# Mutational analysis of a minibinder against a bacterial NUDIX hydrolase

Target, a bacterial NUDIX hydrolase: MPHEPIQTWFIVLVAVRLGNRWLLVQEARNGYPWHLPAGRVDPGESFLEAARRETLEETGINIQLDGIVRIEHSPKADSTARVRVVFIAHPSGSSVPKHKPDQESLGAGWFTLDQMRTLKLRDDDLVELFEYLSKEPVLAPLTMLTVEGMPY

Starting minibinder: MTELEKRIEYLEDFLEEVDKGTDEPRIPAVQSFIYDRFPNVKTKEEIVEAARKALEILRKKLAEQ

Computed backbone of the complex, before any changes:
Amino acid sequence: MPHEPIQTWFIVLVAVRLGNRWLLVQEARNGYPWHLPAGRVDPGESFLEAARRETLEETGINIQLDGIVRIEHSPKADSTARVRVVFIAHPSGSSVPKHKPDQESLGAGWFTLDQMRTLKLRDDDLVELFEYLSKEPVLAPLTMLTVEGMPY
Amino acid sequence: MTELEKRIEYLEDFLEEVDKGTDEPRIPAVQSFIYDRFPNVKTKEEIVEAARKALEILRKKLAEQ
């Protein structure tokens, strides 16, 4: 019998930087925790398109992507998988975040690392991520995520 | 919409939430938004008052354009 495809979720996470501050979004549900812009890649959408779309939808900020921080592959015991791509970005226009709550988020804000430590965060390791990013790690180029068949 | 107009609208929307009693979740973001001018405000009441002052300043700047 042929092997079954591995059902996989593709997720983007976007660390948007402005000087010494990072863009966080407050979730409208689940006790209103803060997190970085993130979401699933839609059918027919590239990773880069998803990163821009999720950031715009959740925060109101248009971005330019600067590079790839890491790609995380998580094979699961149930034979599914998850792939997360972490980007770093900066605002490409206005830095004023979304100003009206909706079902996606209560709002967004720019936080220094120290301010971030005082927030209710969705994930326990989020401060560790931003501590790492603040050290300005070497980024992979965006062309690492290209379309099949593009010339070398 | 200009950056000044967006900043004004951000604060206006926050102050509308204050009037409705739904402002609490926005307090950390607003504190950060006004930090450069009002770095020492800590309480909710101080942050709301600083937001009102910031809005007044921005509206004056807009009127001068």

All structures and outcomes described here are model predictions, not experimental results.

Trial 1. Three binder mutations, Pro25 to Phe, Arg26 to Asn and Ser32 to Ala, together outperform the starting design in silico, and the variant becomes the incumbent. In the loop, Phe25 has no steady contact, and Asn26 gives up the arginine's hydrogen bond to the backbone of target His99. In helix 2, Ala32 still packs against target Phe111, while a backbone hydrogen bond to target Arg21 replaces the serine's bond to target Trp110. Binder Asp13 also gains a salt bridge with target Lys100. No single mutation can be credited.

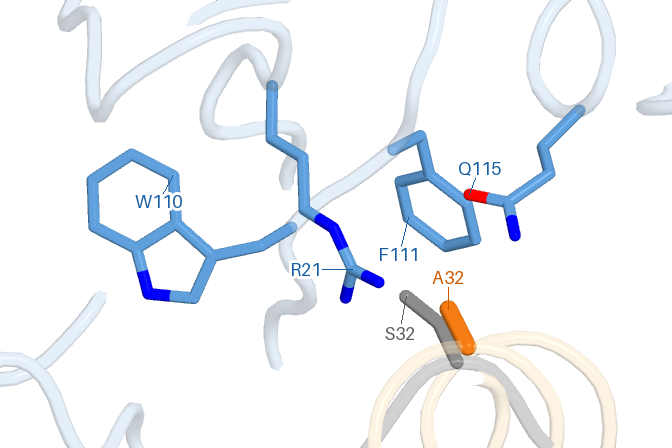
Ser32 to Ala near target Arg21, Trp110 and Phe111, with the old side chain in gray, the new one in orange and target residues in blue. Only one of the repeated predictions is pictured each time, with dashes for its possible hydrogen bonds; some don't hold up in repeat predictions, and the text doesn't count them.

Trial 2. Tyr35 to Trp, in helix 2, is computed to be neutral, and the incumbent stays. Either ring only grazes target Arg21 and Gln115, so the added bulk apparently finds nothing more to bury.

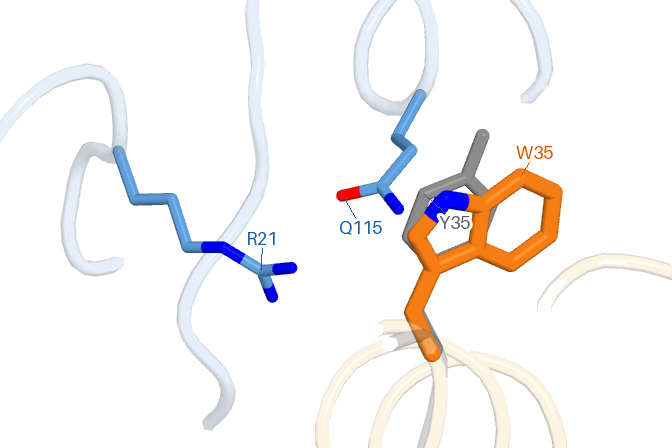
Tyr35 to Trp beside target Arg21 and Gln115.

Trial 3. With Asn26 to Arg, Ile34 to Leu and Ala50 to Gly, the variant roughly matches the incumbent in silico and is not kept. The restored arginine lies against target His99, but binder Asp13 and Pro28 lose their packing on target Lys100 and Trp34, respectively. Binder positions 34 and 50 have no steady target contact before or after.

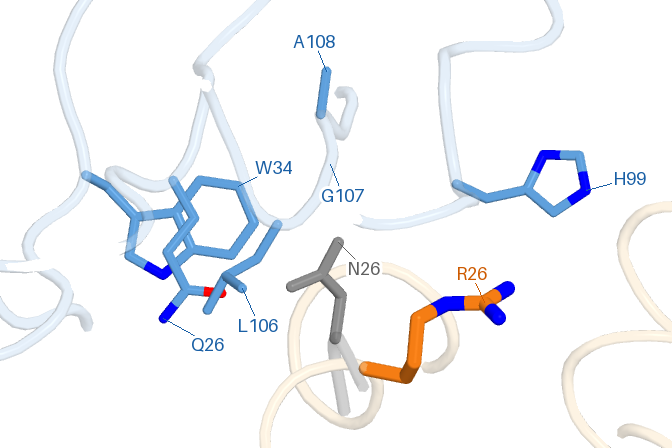
Asn26 to Arg among target Gln26, Trp34, His99, Leu106 and Gly107.

Trial 4. Pro28 to Ile, in helix 2, is computed to be strongly favorable and gives a new incumbent. The proline lay against target Trp34 and Leu119, whereas the isoleucine contacts target Trp34 and Phe111. Its branched hydrocarbon side chain plausibly fits these aromatic rings better. Other contacts shift too: binder Asn26 now hydrogen-bonds to target Gln26 and packs against target Gly107, and binder Glu17 takes over the Lys100 salt bridge from Asp13.

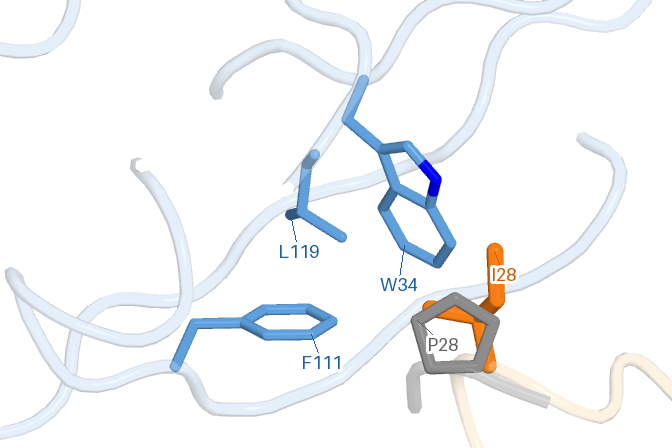
Pro28 to Ile with target Trp34, Phe111 and Leu119.

Trial 5. Combining Lys6 to Tyr, Ile28 to Met and Ala29 to Ile underperforms severely in silico. The variant cannot be placed reliably on the target, so its contacts are unknown. In the incumbent, Lys6 of helix 1 rests on target Ser94 and Val96, Ile28 meets the aromatic pair, and Ala29 skims target Trp34 and Ala108. Crowding by the larger replacements is one possible cause.

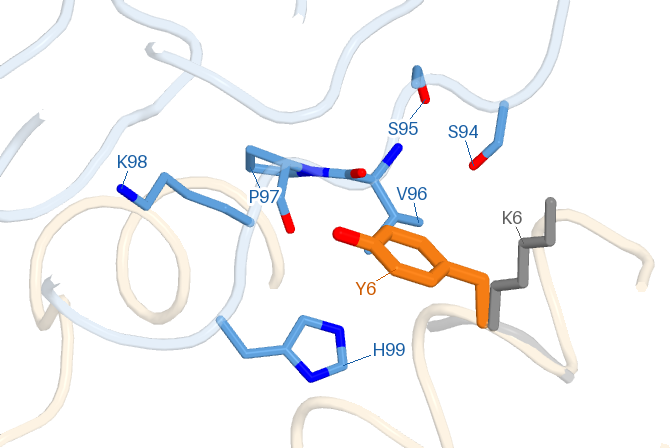
Lys6 to Tyr, laid onto the earlier design's pose, near target Ser94 and Val96.

Trial 6. Glu24 to Leu, in the loop, is computed to be strongly unfavorable. The glutamate only brushes target His99, Lys100 and Pro101, and the leucine brushes Pro101 alone. Binder Asn26 also comes away from target Gly107. Such slight changes explain little, although a negative charge near Lys100 may help without forming a salt bridge.

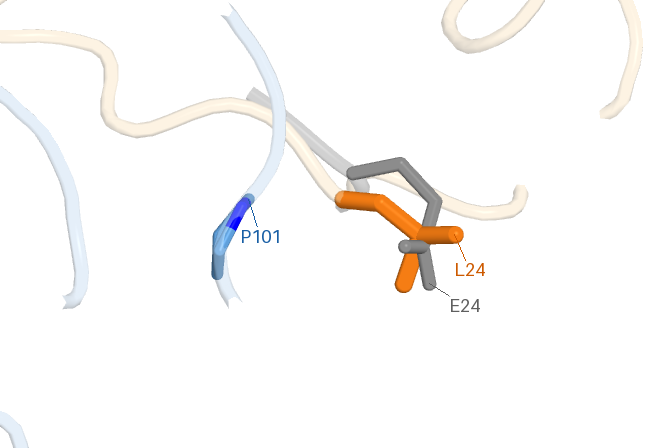
Glu24 to Leu near target Pro101.

Trial 7. A variant carrying Glu3 to Leu, Phe25 to Val and Ile28 to Leu underperforms by a wide margin in silico. No dependable binding mode emerges. Leucine cannot reproduce the side-chain hydrogen bonds from Glu3, in helix 1, to target Ser94 and Ser95. The ring of Phe25, which in the incumbent lies against target His99 and Lys100, is also removed and position 28 is reshaped, so the cause is unresolved.

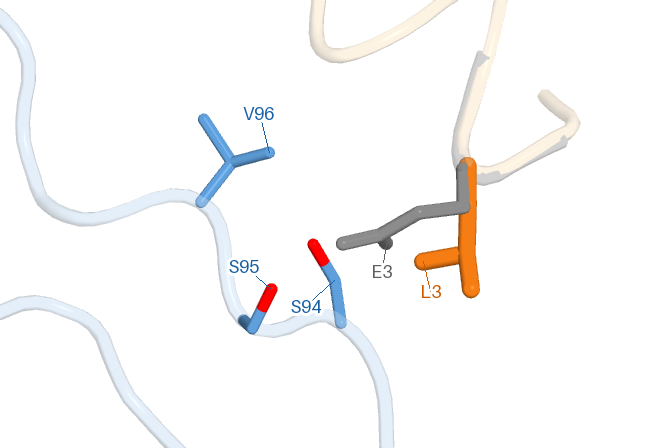
Glu3 to Leu, laid onto the earlier design's pose, beside target Ser94, Ser95 and Val96.

Trial 8. Asp13 to Gln, Ile28 to Val and Phe33 to Tyr are jointly computed to be very unfavorable. The modelled complex is too uncertain to interpret. The original residues serve different parts of the target: Asp13 hydrogen-bonds to His99, Ile28 contacts Trp34 and Phe111, and Phe33 rests on Val96. Disturbing any of these could contribute.

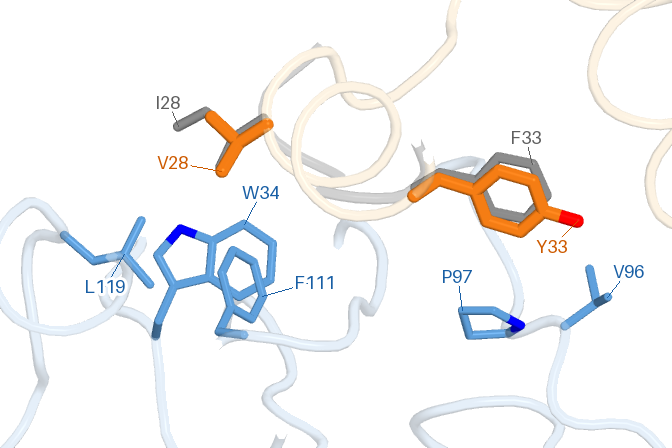
Phe33 to Tyr and Ile28 to Val, with target Trp34, Val96, Pro97 and Phe111.

Trial 9. Glu3 to Ser on its own greatly underperforms the incumbent in silico, leaving no well-defined placement on the target. Serine can form hydrogen bonds, but it is uncharged and probably too short to reach target Ser94 and the backbone of Ser95 as glutamate does. Polarity alone appears insufficient here.

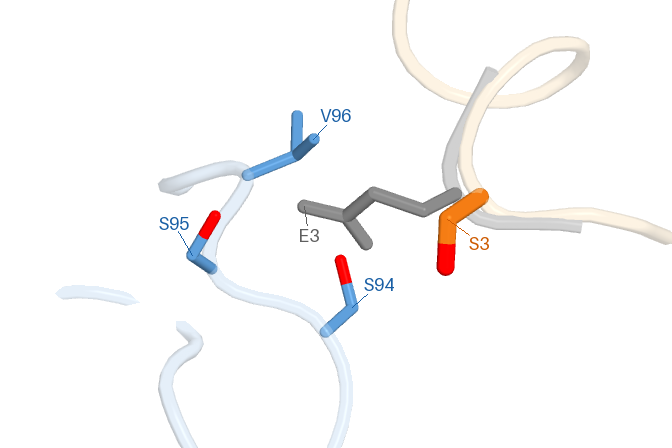
Glu3 to Ser, laid onto the earlier design's pose, near target Ser94 and Ser95.

Trial 10. The combination of Asn26 to Asp, Ala29 to Glu and Tyr35 to Ala is computed to be highly unfavorable, and its position on the target is uncertain. In the incumbent, Asn26 hydrogen-bonds to target Gln26 and the backbone of Leu106, and aspartate lacks the amide's ability to donate such bonds. Glu29 would bring a charge close to target Trp34, while Ala35 lacks the ring that lay against target Gln115. These possible costs cannot be separated.

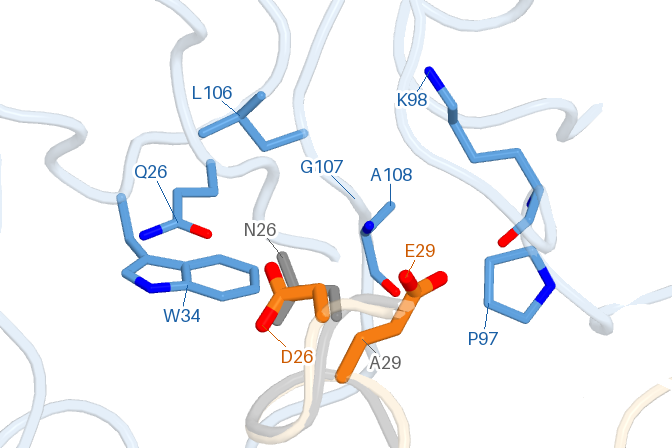
Asn26 to Asp and Ala29 to Glu, laid onto the earlier design's pose, near target Gln26, Trp34 and Leu106.

Trial 11. Tested alone, Phe25 to Val underperforms heavily in silico. Phenylalanine packs against target His99 and Lys100, but valine keeps no lasting contact. Binder Glu17 loses its salt bridge with Lys100, and binder Asn26 leaves target Gly107. A large ring here may therefore help organize the loop and the contacts around it.

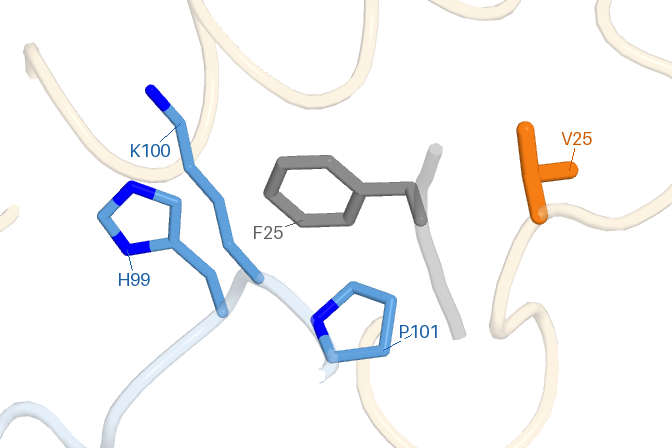
Phe25 to Val with target His99, Lys100 and Pro101.

Trial 12. Glu3 to Tyr is computed to be strongly unfavorable, and no reliable complex is obtained. Tyrosine has length and a hydroxyl, but its rigid ring presumably cannot place that group where target Ser94 and Ser95 meet the flexible glutamate.

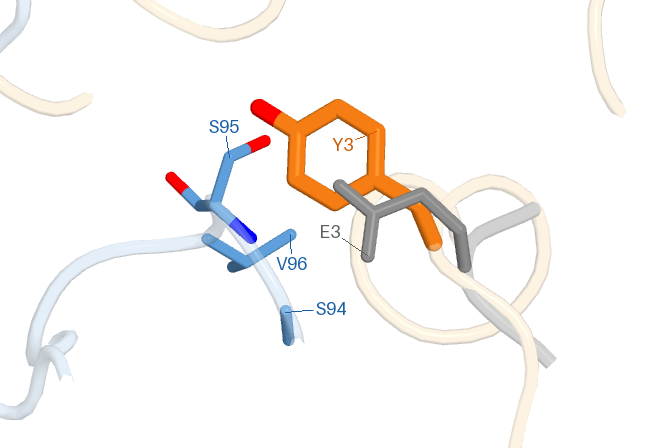
Glu3 to Tyr, laid onto the earlier design's pose, beside target Ser94, Ser95 and Val96.

Trial 13. Together, Lys6 to Gln, Phe25 to Ala and Ala32 to Ser markedly underperform in silico. Gln6 keeps contact with target Val96 and gains a hydrogen bond to target Ser94, but binder Glu3 loses its bonds to Ser94 and the Ser95 backbone. Ala25 no longer holds against target His99 and Lys100, while Ser32 still meets target Phe111. Removal of the ring echoes trial 11, though it is not isolated here.

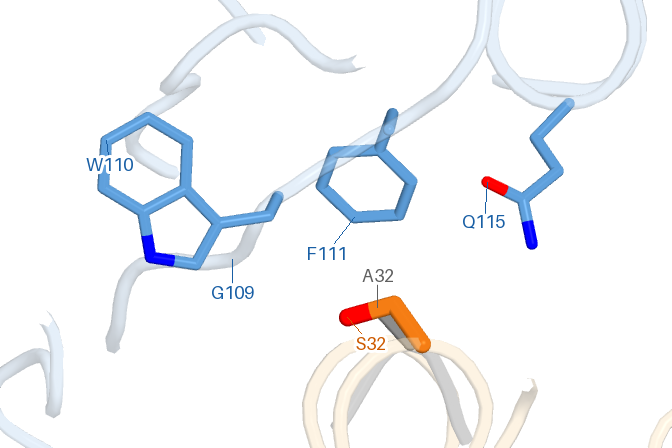
Ala32 to Ser near target Trp110, Phe111 and Gln115.

Trial 14. For Tyr10 to Met, in helix 1, the computed effect is very unfavorable. Both side chains pack against target Val96 and His99, but with methionine, binder Asp13 loses its hydrogen bond to His99. The flat, rigid tyrosine may position the histidine in a way that a flexible chain cannot.

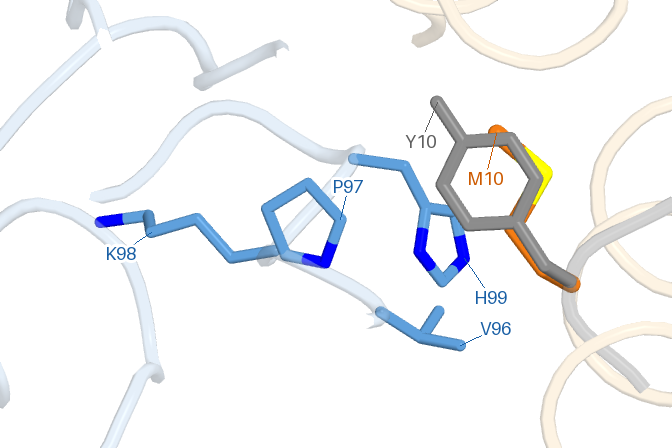
Tyr10 to Met alongside target Val96, Pro97 and His99.

Trial 15. Glu24 to Gly underperforms in silico, though less severely than leucine at this position. The faint contacts with target His99, Lys100 and Pro101 persist and do not explain the result. Both replacements remove the negative charge, which is consistent with an electrostatic role or an effect on loop conformation.

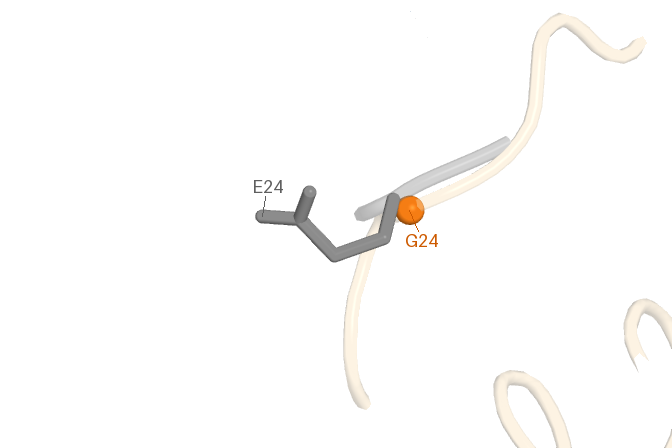
Close-up of Glu24 to Gly, with no target residue near enough to be drawn.

Trial 16. Phe25 to Tyr is computed to be favorable, and this variant becomes the incumbent. Whereas phenylalanine packed against target His99 and Lys100, tyrosine only grazes His99 and Pro101, so direct contacts do not account for the gain. It retains the ring that valine and alanine lacked, and its hydroxyl may suit a partly exposed loop position.

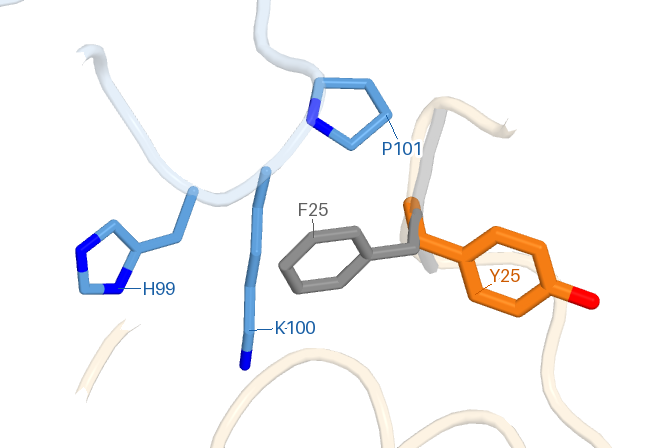
Phe25 to Tyr near target His99, Lys100 and Pro101.

Trial 17. Phe33 to Tyr, in helix 2, substantially underperforms the new incumbent in silico. The close contact with target Val96 becomes marginal, and binder Asp13 stops packing against target His99. The added hydroxyl probably fits poorly beside the nonpolar valine, which could also have contributed in trial 8.

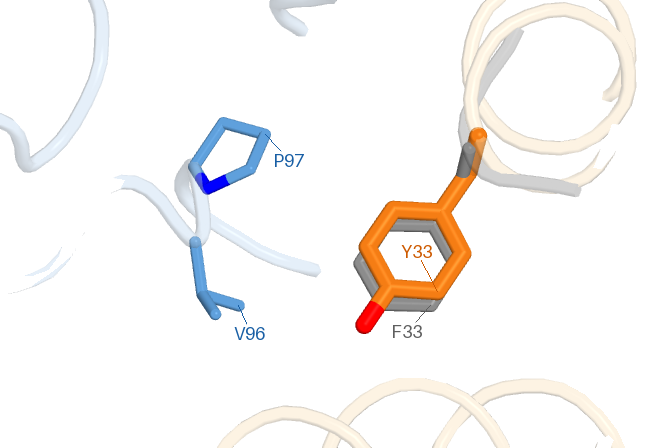
Phe33 to Tyr beside target Val96 and Pro97.

Trial 18. Glu3 to Val, Ile28 to Leu and Tyr35 to Ile are collectively computed to be highly unfavorable, with no credible docked arrangement. Valine cannot supply the side-chain hydrogen bonds to target Ser94 and Ser95, in keeping with the earlier losses at position 3. Altered packing against target Trp34, Phe111 and Gln115 may add to the cost.

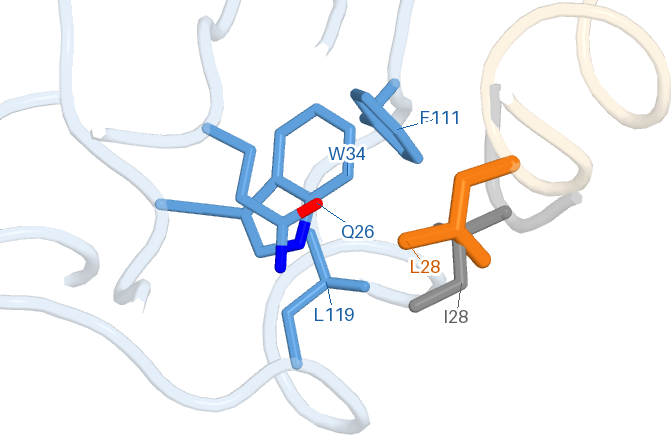
Ile28 to Leu, laid onto the earlier design's pose, near target Trp34, Phe111 and Leu119.

Trial 19. The variant with Glu3 to Gln, Lys6 to Asp and Ile28 to Leu underperforms in silico and is not kept. Unlike the other replacements at position 3, Gln3 is modelled with hydrogen bonds to target Ser94 and Ser95, suggesting that glutamate's length and polar tip matter. Asp6 bonds to Ser94 and still contacts target Val96, while Leu28 keeps target Trp34 but loses Phe111. The deficit cannot be assigned to one mutation.

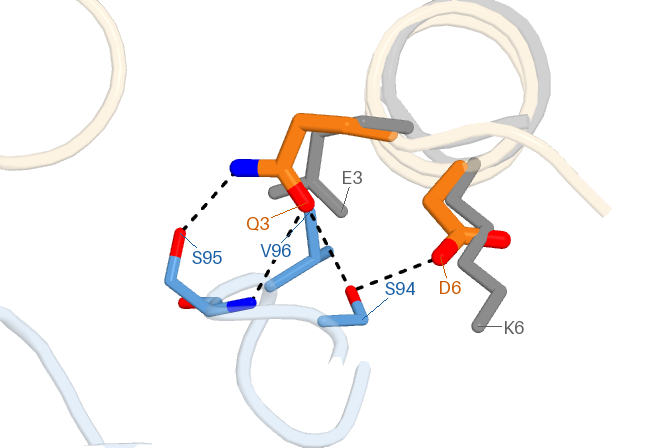
Glu3 to Gln and Lys6 to Asp with target Ser94, Ser95 and Val96.

The best design overall is the incumbent from trial 16: MTELEKRIEYLEDFLEEVDKGTDEYNIIAVQAFIYDRFPNVKTKEEIVEAARKALEILRKKLAEQ

It differs from the start by Pro25 to Tyr, Arg26 to Asn, Pro28 to Ile and Ser32 to Ala. It far outperforms the starting design in silico, and its interface is predicted with confidence.

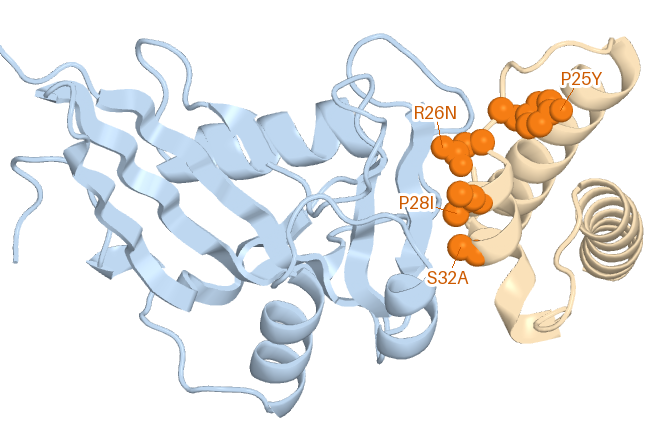
The final complex, with the target in pale blue, the binder in pale orange and side chains that differ from the start as orange spheres.

Along the target loop from Ser94 to Lys100, the predictions favor a long, polar Glu3 to hydrogen-bond with Ser94 and Ser95, an aromatic Tyr10 against Val96 and His99, and a nonpolar Phe33 against Val96. Binder Lys6 also rests on this loop, while binder Asp13 hydrogen-bonds to His99 and Glu17 pairs with Lys100. In the binder's own loop, the predictions favor Glu24 and an aromatic residue at position 25, preferably tyrosine, although neither makes much direct contact in the final model.

On the neighboring surface, the predictions favor Ile28 against target Trp34 and Phe111, the largest gain from a single mutation. The final model also uses the amide of binder Asn26 at target Gln26 and Leu106, a small Ala32 at target Phe111, Tyr35 at target Gln115, and Asp36 in a salt bridge with target Arg21, though none of these is shown individually to be essential. The predictions argue against short, aromatic or nonpolar residues at binder position 3, methionine at 10, leucine or glycine at 24, loss of the ring at 25, and an added hydroxyl at 33. Methionine, leucine and valine at 28 appear only in unfavorable combinations, so their separate effects remain unknown.